Substitutions in an antibody Fv against a DUF302 domain-containing protein

The binder covered a surface of a Pseudomonadota DUF302 domain-containing protein made up of one face of the C-terminal helix and the neighbouring strands and loops. All structures and effects on binding described here were computed rather than measured.

Target sequence: MRNLILAIILTFGGAMSAMADDIIKVNTNKSVQEALDALEAAVGNAGATVFARVDHAAGAEKVGLTIPANQVLIFGNPALGTPAMQIDPRAGLFLPLKVQAYEDETGQVWLAYEDPKETMDELDEVAKSPVIEKMRGALAKLTSVAAE

Starting Fv: VH: DVQLQESGPSLVKPSQTLSLTCSVTGDSITSRHWSWIRKFPGNRLEYMGFVTGRGGTDYNPSLKSRISITRDTSKNQYYLDLNSVTTEDTATYYCANRAGTYWGQGTLVTVSA VL: DIVLTQSPATLSVTPGNSVSLSCRASQSIYALVHWYQQKSHESPRLLIKYADILVSGIPSRFSGSGSGTDFTLSINSVETEDFGMYFCQQVYEEIRTFGGGTKLEIK

Co-folded model of the target and the binder:
Amino acid sequence: MRNLILAIILTFGGAMSAMADDIIKVNTNKSVQEALDALEAAVGNAGATVFARVDHAAGAEKVGLTIPANQVLIFGNPALGTPAMQIDPRAGLFLPLKVQAYEDETGQVWLAYEDPKETMDELDEVAKSPVIEKMRGALAKLTSVAAE
Amino acid sequence: DVQLQESGPSLVKPSQTLSLTCSVTGDSITSRHWSWIRKFPGNRLEYMGFVTGRGGTDYNPSLKSRISITRDTSKNQYYLDLNSVTTEDTATYYCANRAGTYWGQGTLVTVSA
Amino acid sequence: DIVLTQSPATLSVTPGNSVSLSCRASQSIYALVHWYQQKSHESPRLLIKYADILVSGIPSRFSGSGSGTDFTLSINSVETEDFGMYFCQQVYEEIRTFGGGTKLEIK
């Protein structure tokens, strides 16, 4: 992993090397608040359900610490999640889906999510299922809409 | 209402630099990403590159050695510089927001001796 | 290097009939495609974003579908103002590319 991380860090633009990063990022000119508000709307318009919204910067302030803006939206669609869990109940460890909006050290805002193909690759029958590509497509679309 | 207007020369000689201005009204250029697109004779569109609301840029690899996109936030304008033009750079040039919802009217630039 | 292939290059239609325009990507781009219309002497006009989201103000006779590599723009009951060029655009990569276009013309 050490040597492979060095090789991947220099490659951007959506194409991944053989040592693929399981975190996908999308650039936005929106604030973290605006990006996650847009994401919440896109999730609702797609017929999915928002379960929770987490404000990590507000959490940090409760313990006397400061971090840049950082929020997570937790959401799901049983039409995608239930088929995965019917194949292997351990898919429930990785669901519902999550998307983060965060501000990096330069002030650039990103939407980020884990690639379901990478996070569920140990679940052989889920990984072979078409549900993985449907989840990947949904995340790509939702984050692109939100980032716009 | 966001509005975009291209301005610049309609005729440029080979080997010179093509320089265009996009003037934006109705929103700050710091709040969106902004693109340059051109349309060649024969209806082929080419995405040239963009500048972000924070000033980052990225360019089409086919133009990378010749293109520069810059901005002036105090004038609410962004710019295209295309160096070392040839007759093959004759096209209608458009400025647009990156989402593609707002476009300028386009300006025809002819590269001719 | 994502190539978008639009077909047909030219489509002749009698007003009132319905048409479908094809855009095929050289690799999966999920739903990350936009559709534009460009009439003579006008700027491009965004019709559909992200394969199937109708842009506000665009008539409902326009719709989009597809995912992966195959995408379709449909026009139900073509009107005379619909004639012109139609382009798909991939928005999967930072540097976008357009298809070669379909010319919609009167039969």

Binder residues are marked HC (heavy chain) or LC (light chain), and unmarked residues belong to the target. Numbering is sequential along each chain. At the start, LC CDR1 and CDR2 lay along the helix from R136 to the terminal E148, while HC CDR1 and CDR2 met N27, N29, G107 and Q108. Each mutant was made from, and compared with, the best design so far, termed the baseline.

HC T30S with LC A31V gave a large predicted regression from the baseline. HC T30 had made a backbone hydrogen bond to N29, and LC A31 had rested against K141. The mutant could not be placed reliably on the target, so neither CDR1 substitution could be singled out, and both were dropped.

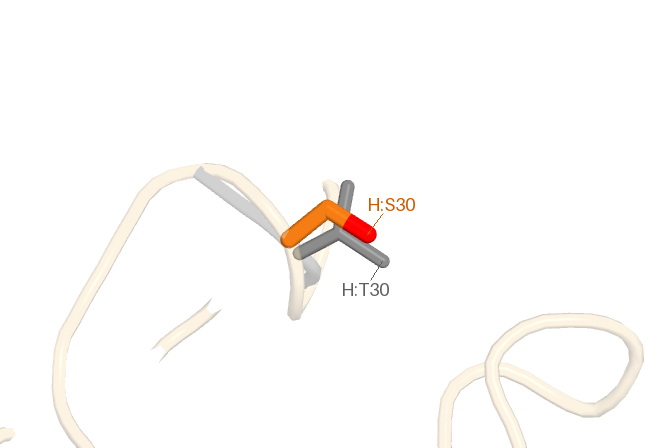
HC T30S, with the old side chain gray and the new one orange; target residues, blue elsewhere, were too distant to draw. Throughout, dashed lines are the polar contacts of just the one model drawn; only those that persist from model to model count as bonds in the text.

Carrying HC R54Q and LC Y50D, the binder was predicted to be severely impaired in binding. In the two CDR2 loops, HC R54 had hydrogen-bonded to the G107 backbone and touched Q108, while LC Y50 had lain across K141, S144, V145 and E148, with backbone hydrogen bonds at K141 and S144. No dependable pose emerged. Aspartate may have been too small to cover that patch and unwelcome beside E148, although its effect was not isolated. The baseline stood.

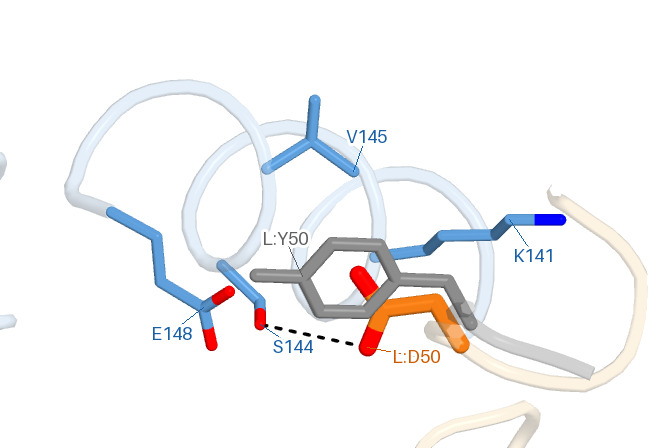
LC Y50D beside target K141, S144, V145 and E148.

In the model, LC Y50L alone appeared to leave the binder far worse at binding the target. Its position on the target became uncertain, and the substitution was discarded. Leucine is hydrophobic but lacks tyrosine's flat ring and hydroxyl, which suggested that the end of the helix called for broad packing combined with hydrogen bonding.

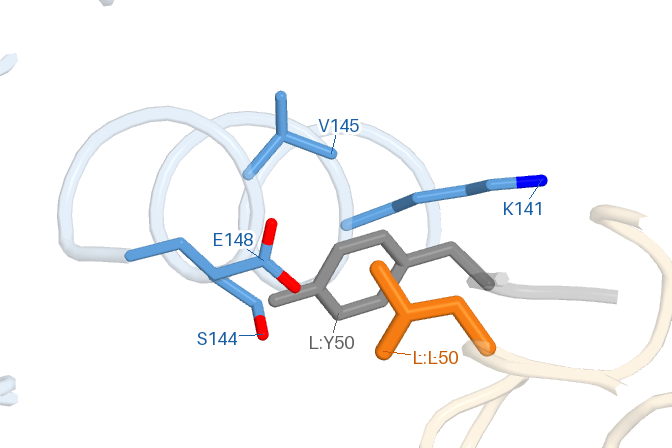
LC Y50L beside target K141, S144, V145 and E148.

HC R54V with HC A99P gave a predicted improvement and became the baseline. Valine gave up arginine's hydrogen bond to G107 and only grazed Q108, but the adjacent HC G53 gained a backbone hydrogen bond to N29. In CDR3, proline sat against E148 as alanine had. A better-seated CDR2 or a stiffer CDR3 might have accounted for the gain.

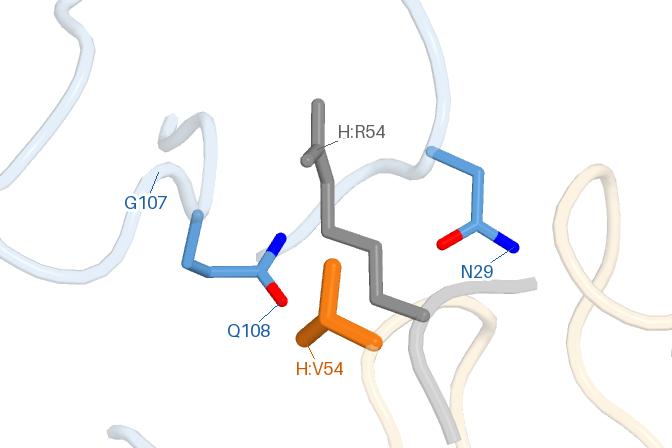
HC R54V near target N29, G107 and Q108.

With LC Y30H and LC L32Q in CDR1, the binder was impaired in modelled binding, and neither was kept. In the baseline, LC Y30 had hydrogen-bonded to E133 and R136 and covered R136 and G137; histidine preserved all of this except the bond to R136. Glutamine retained leucine's contact with A140 and added a hydrogen bond to S144. That bond may not have repaid the cost of a smaller ring and a polar amide against the helix.

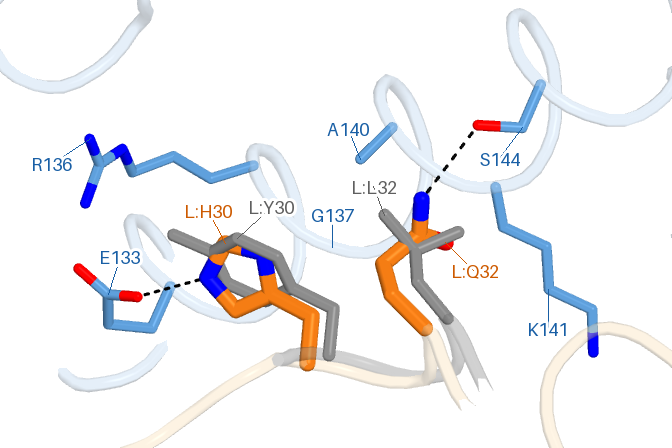
LC Y30H and LC L32Q along target E133, R136, G137, A140, K141 and S144.

HC T52Q with LC L32K appeared in the model to leave the binder much worse at binding, and the pair was set aside. HC T52 had only brushed N29 and Q108, whereas LC L32 had packed against A140. The mutant had no trustworthy pose. Placing a charged lysine over A140 and near K141 was a plausible penalty, but the longer glutamine could also have contributed.

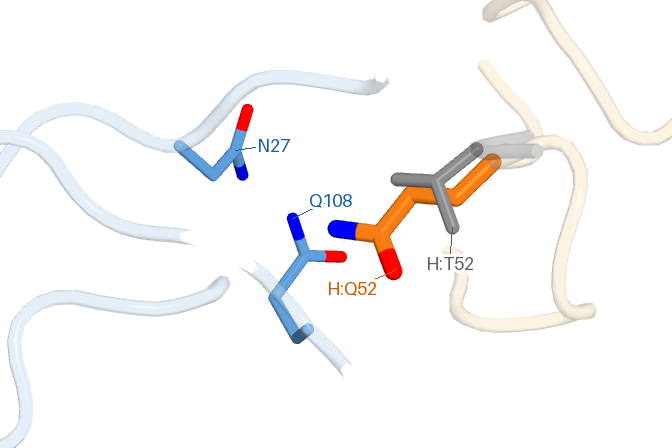
HC T52Q laid onto the earlier design's pose, with target N27 and Q108.

LC V33L produced essentially no predicted change from the baseline and was not adopted. Neither side chain at this CDR1 position made a steady contact with the target, consistent with a neutral exchange of hydrophobic residues. HC H33 gained packing against N29 without evident benefit.

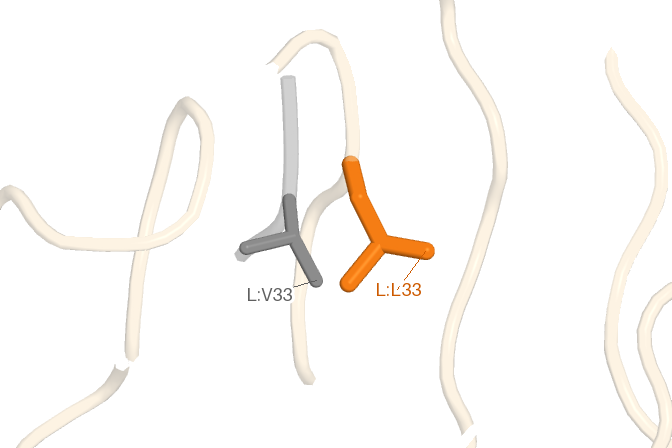
LC V33L, with no target residue near enough to draw.

Carrying HC T52V and HC G56L, the binder was improved in predicted binding and became the baseline. Valine packed against N29, which threonine had scarcely reached, and leucine spread over N27, Q108 and W110, where glycine had made no lasting contact. The pose shifted: the backbone hydrogen bond to N29 passed from HC R32 to HC S31, HC H33 traded its bond to N29 for contact with T28, HC V54 met G107, and LC K49 lost its packing against E148. Added nonpolar cover over the strands probably helped, though the two substitutions were not separated.

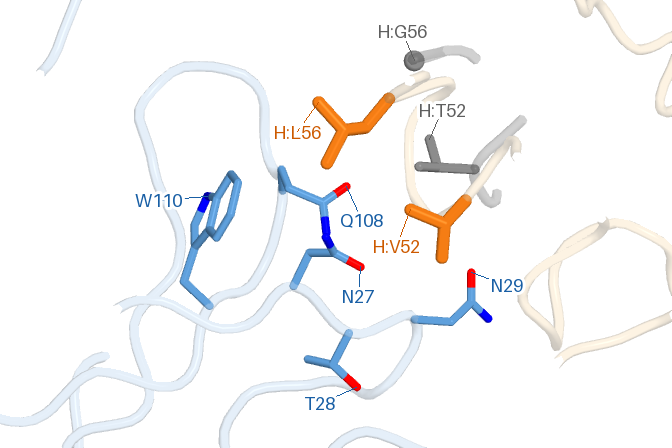
HC T52V and HC G56L against target N27, T28, N29, Q108 and W110.

In the model, LC L32V left the binder far worse at binding, with no well-defined pose, and was rejected. Leucine had rested on A140. Valine is also nonpolar but is shorter and branches nearer the backbone, so reach and shape seemed to matter at this position.

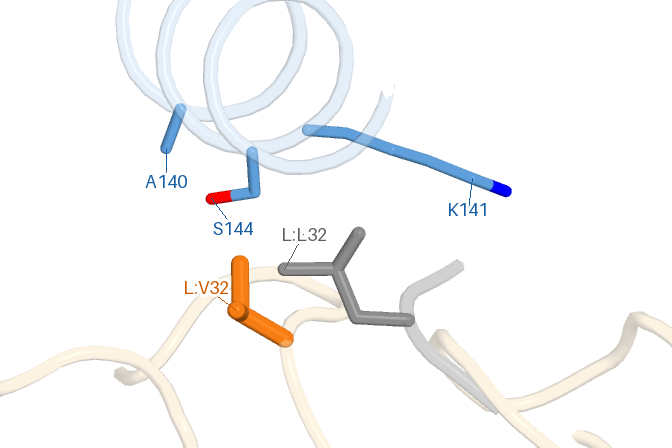
LC L32V facing target A140, K141 and S144.

LC Y92R, in CDR3, was a computed improvement on the baseline and was carried forward. Tyrosine had made no persistent target contact, and arginine lay close to R136, a like charge that would ordinarily repel it. Meanwhile LC Y30 gained contact with A140 but lost its hydrogen bonds to E133 and R136. These contacts did not explain the improvement.

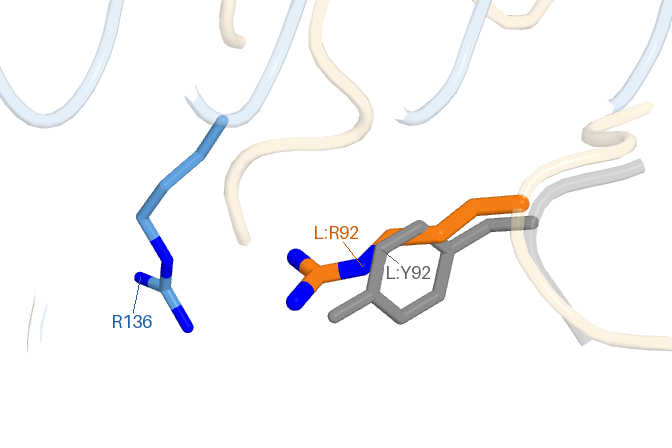
LC Y92R near target R136.

Bearing LC Y30W and LC I53Q, the binder was predicted to bind better, and both entered the baseline. Tryptophan covered R136, G137 and A140 as tyrosine had and restored a hydrogen bond to E133. Glutamine, like isoleucine before it, only skimmed K141. LC Y50 exchanged its bond to the S144 backbone for another to the same residue. The broad indole plausibly suited the flat surface at G137, but its share of the gain was not established.

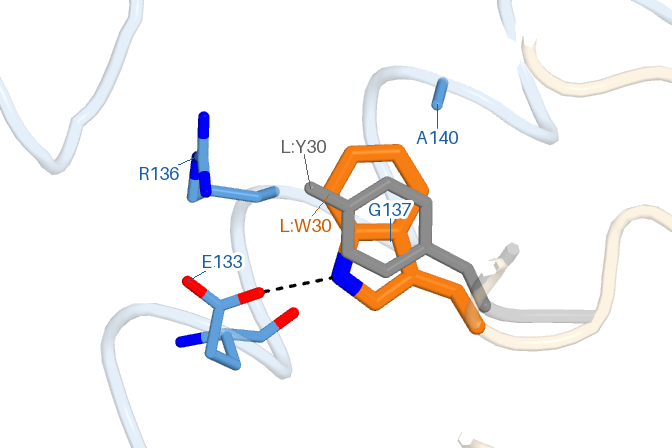
LC Y30W over target E133, R136, G137 and A140.

As modelled, HC T30S with HC P99Y appeared to make the binder worse at binding, and the baseline was retained. Serine and threonine were equally marginal against N29. Tyrosine kept proline's contact with E148 and hydrogen-bonded to the A147 backbone, while HC H33 gained contact with T28 and HC R98 a bond to N27. However, LC Y50 no longer packed against E148. The new ring may have disturbed that contact, or the loop may have missed proline's rigidity.

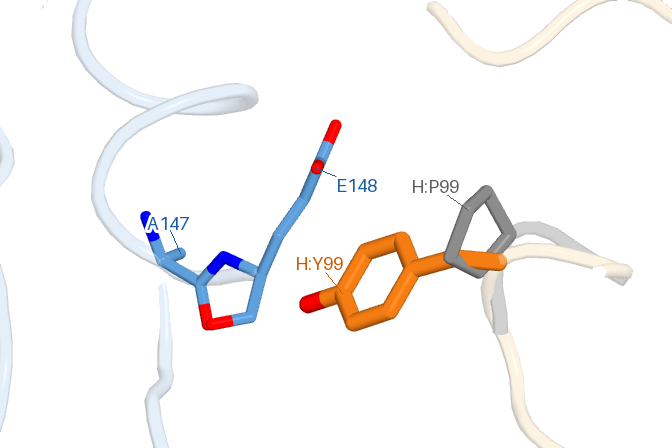
HC P99Y beside target A147 and E148.

HC G53I with LC L32F brought a large predicted regression and was not kept. HC G53 had lightly touched T28, N29 and Q108, and LC L32 had fitted against A140 and K141. Both substitutions added bulk close to the target, so crowding at either site was possible, but no reliable pose was available to show it.

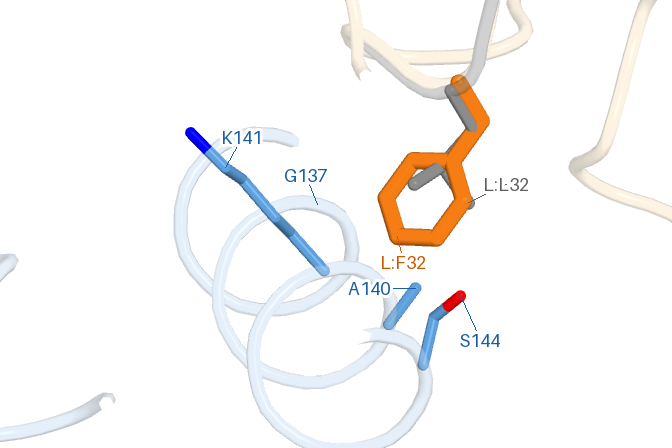
LC L32F laid onto the earlier design's pose, with target G137, A140, K141 and S144.

Carrying HC V52S and LC W30Y, the binder was greatly impaired in predicted binding, and both were discarded. Valine had packed against N27 and N29, whereas serine made only glancing contact with N29 and Q108. Tyrosine kept the helix packing but lost the bond to E133. HC F50 and HC V54 also lost their packing against N27 and G107, respectively. Hydrogen bonding to N29 moved from HC S31 to HC R32 and HC H33, and the latter gained contact with T28. Because tyrosine had served in earlier baselines, loosened HC CDR2 packing was a likely contributor, though not an isolated one.

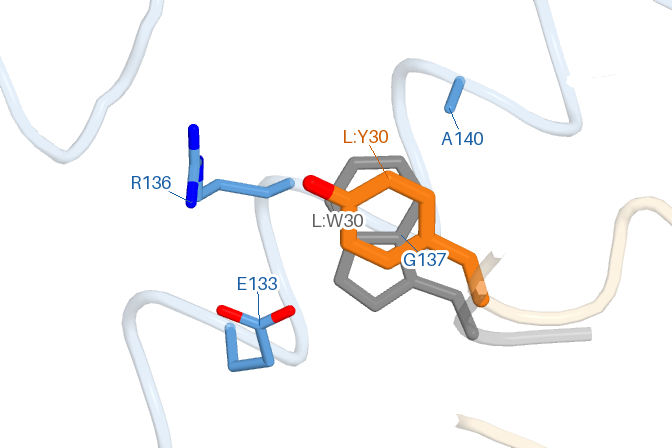
LC W30Y over target E133, R136, G137 and A140.

The best design overall combined HC T52V, HC R54V, HC G56L and HC A99P with LC Y30W, LC I53Q and LC Y92R. It was predicted to bind far better than the starting Fv, and its interface was modelled with confidence.

Final Fv: VH: DVQLQESGPSLVKPSQTLSLTCSVTGDSITSRHWSWIRKFPGNRLEYMGFVVGVGLTDYNPSLKSRISITRDTSKNQYYLDLNSVTTEDTATYYCANRPGTYWGQGTLVTVSA VL: DIVLTQSPATLSVTPGNSVSLSCRASQSIWALVHWYQQKSHESPRLLIKYADQLVSGIPSRFSGSGSGTDFTLSINSVETEDFGMYFCQQVREEIRTFGGGTKLEIK

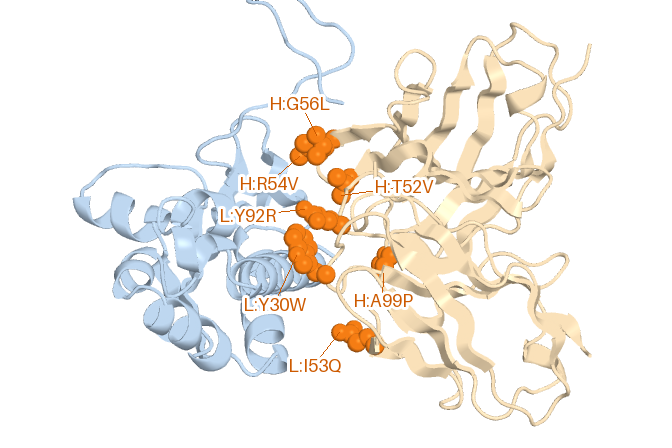
The final complex, with the target pale blue, the binder pale orange and side chains that differ from the start as orange spheres.

On the helix, the predictions favored tyrosine at LC 50, spanning K141 to E148, and leucine at LC 32, against A140 and K141; single substitutions supported both. Tryptophan at LC 30 covered R136, G137 and A140 while bonding to E133, and E148 was held by a salt bridge from LC K49 and by compact HC P99. Arginine was preferred at LC 92 for reasons that remained unclear. Over the strands, the predictions favored aliphatic side chains at HC 52, 54 and 56 against N27, N29, G107, Q108 and W110, supported by hydrogen bonds from HC S31 to N29 and from HC H33 and LC E94 to N27. The HC preferences and that at LC 30 rested on paired substitutions.

The predictions argued most clearly against removing the ring at LC 50 or shortening LC 32. Less directly, they disfavored polar, charged or aromatic residues at LC 32, smaller rings at LC 30, serine or glutamine at HC 52, and added bulk at LC 31, HC 53 or HC 99. Overall, they favored well-fitted packing on both patches over extra hydrogen bonds gained at its expense.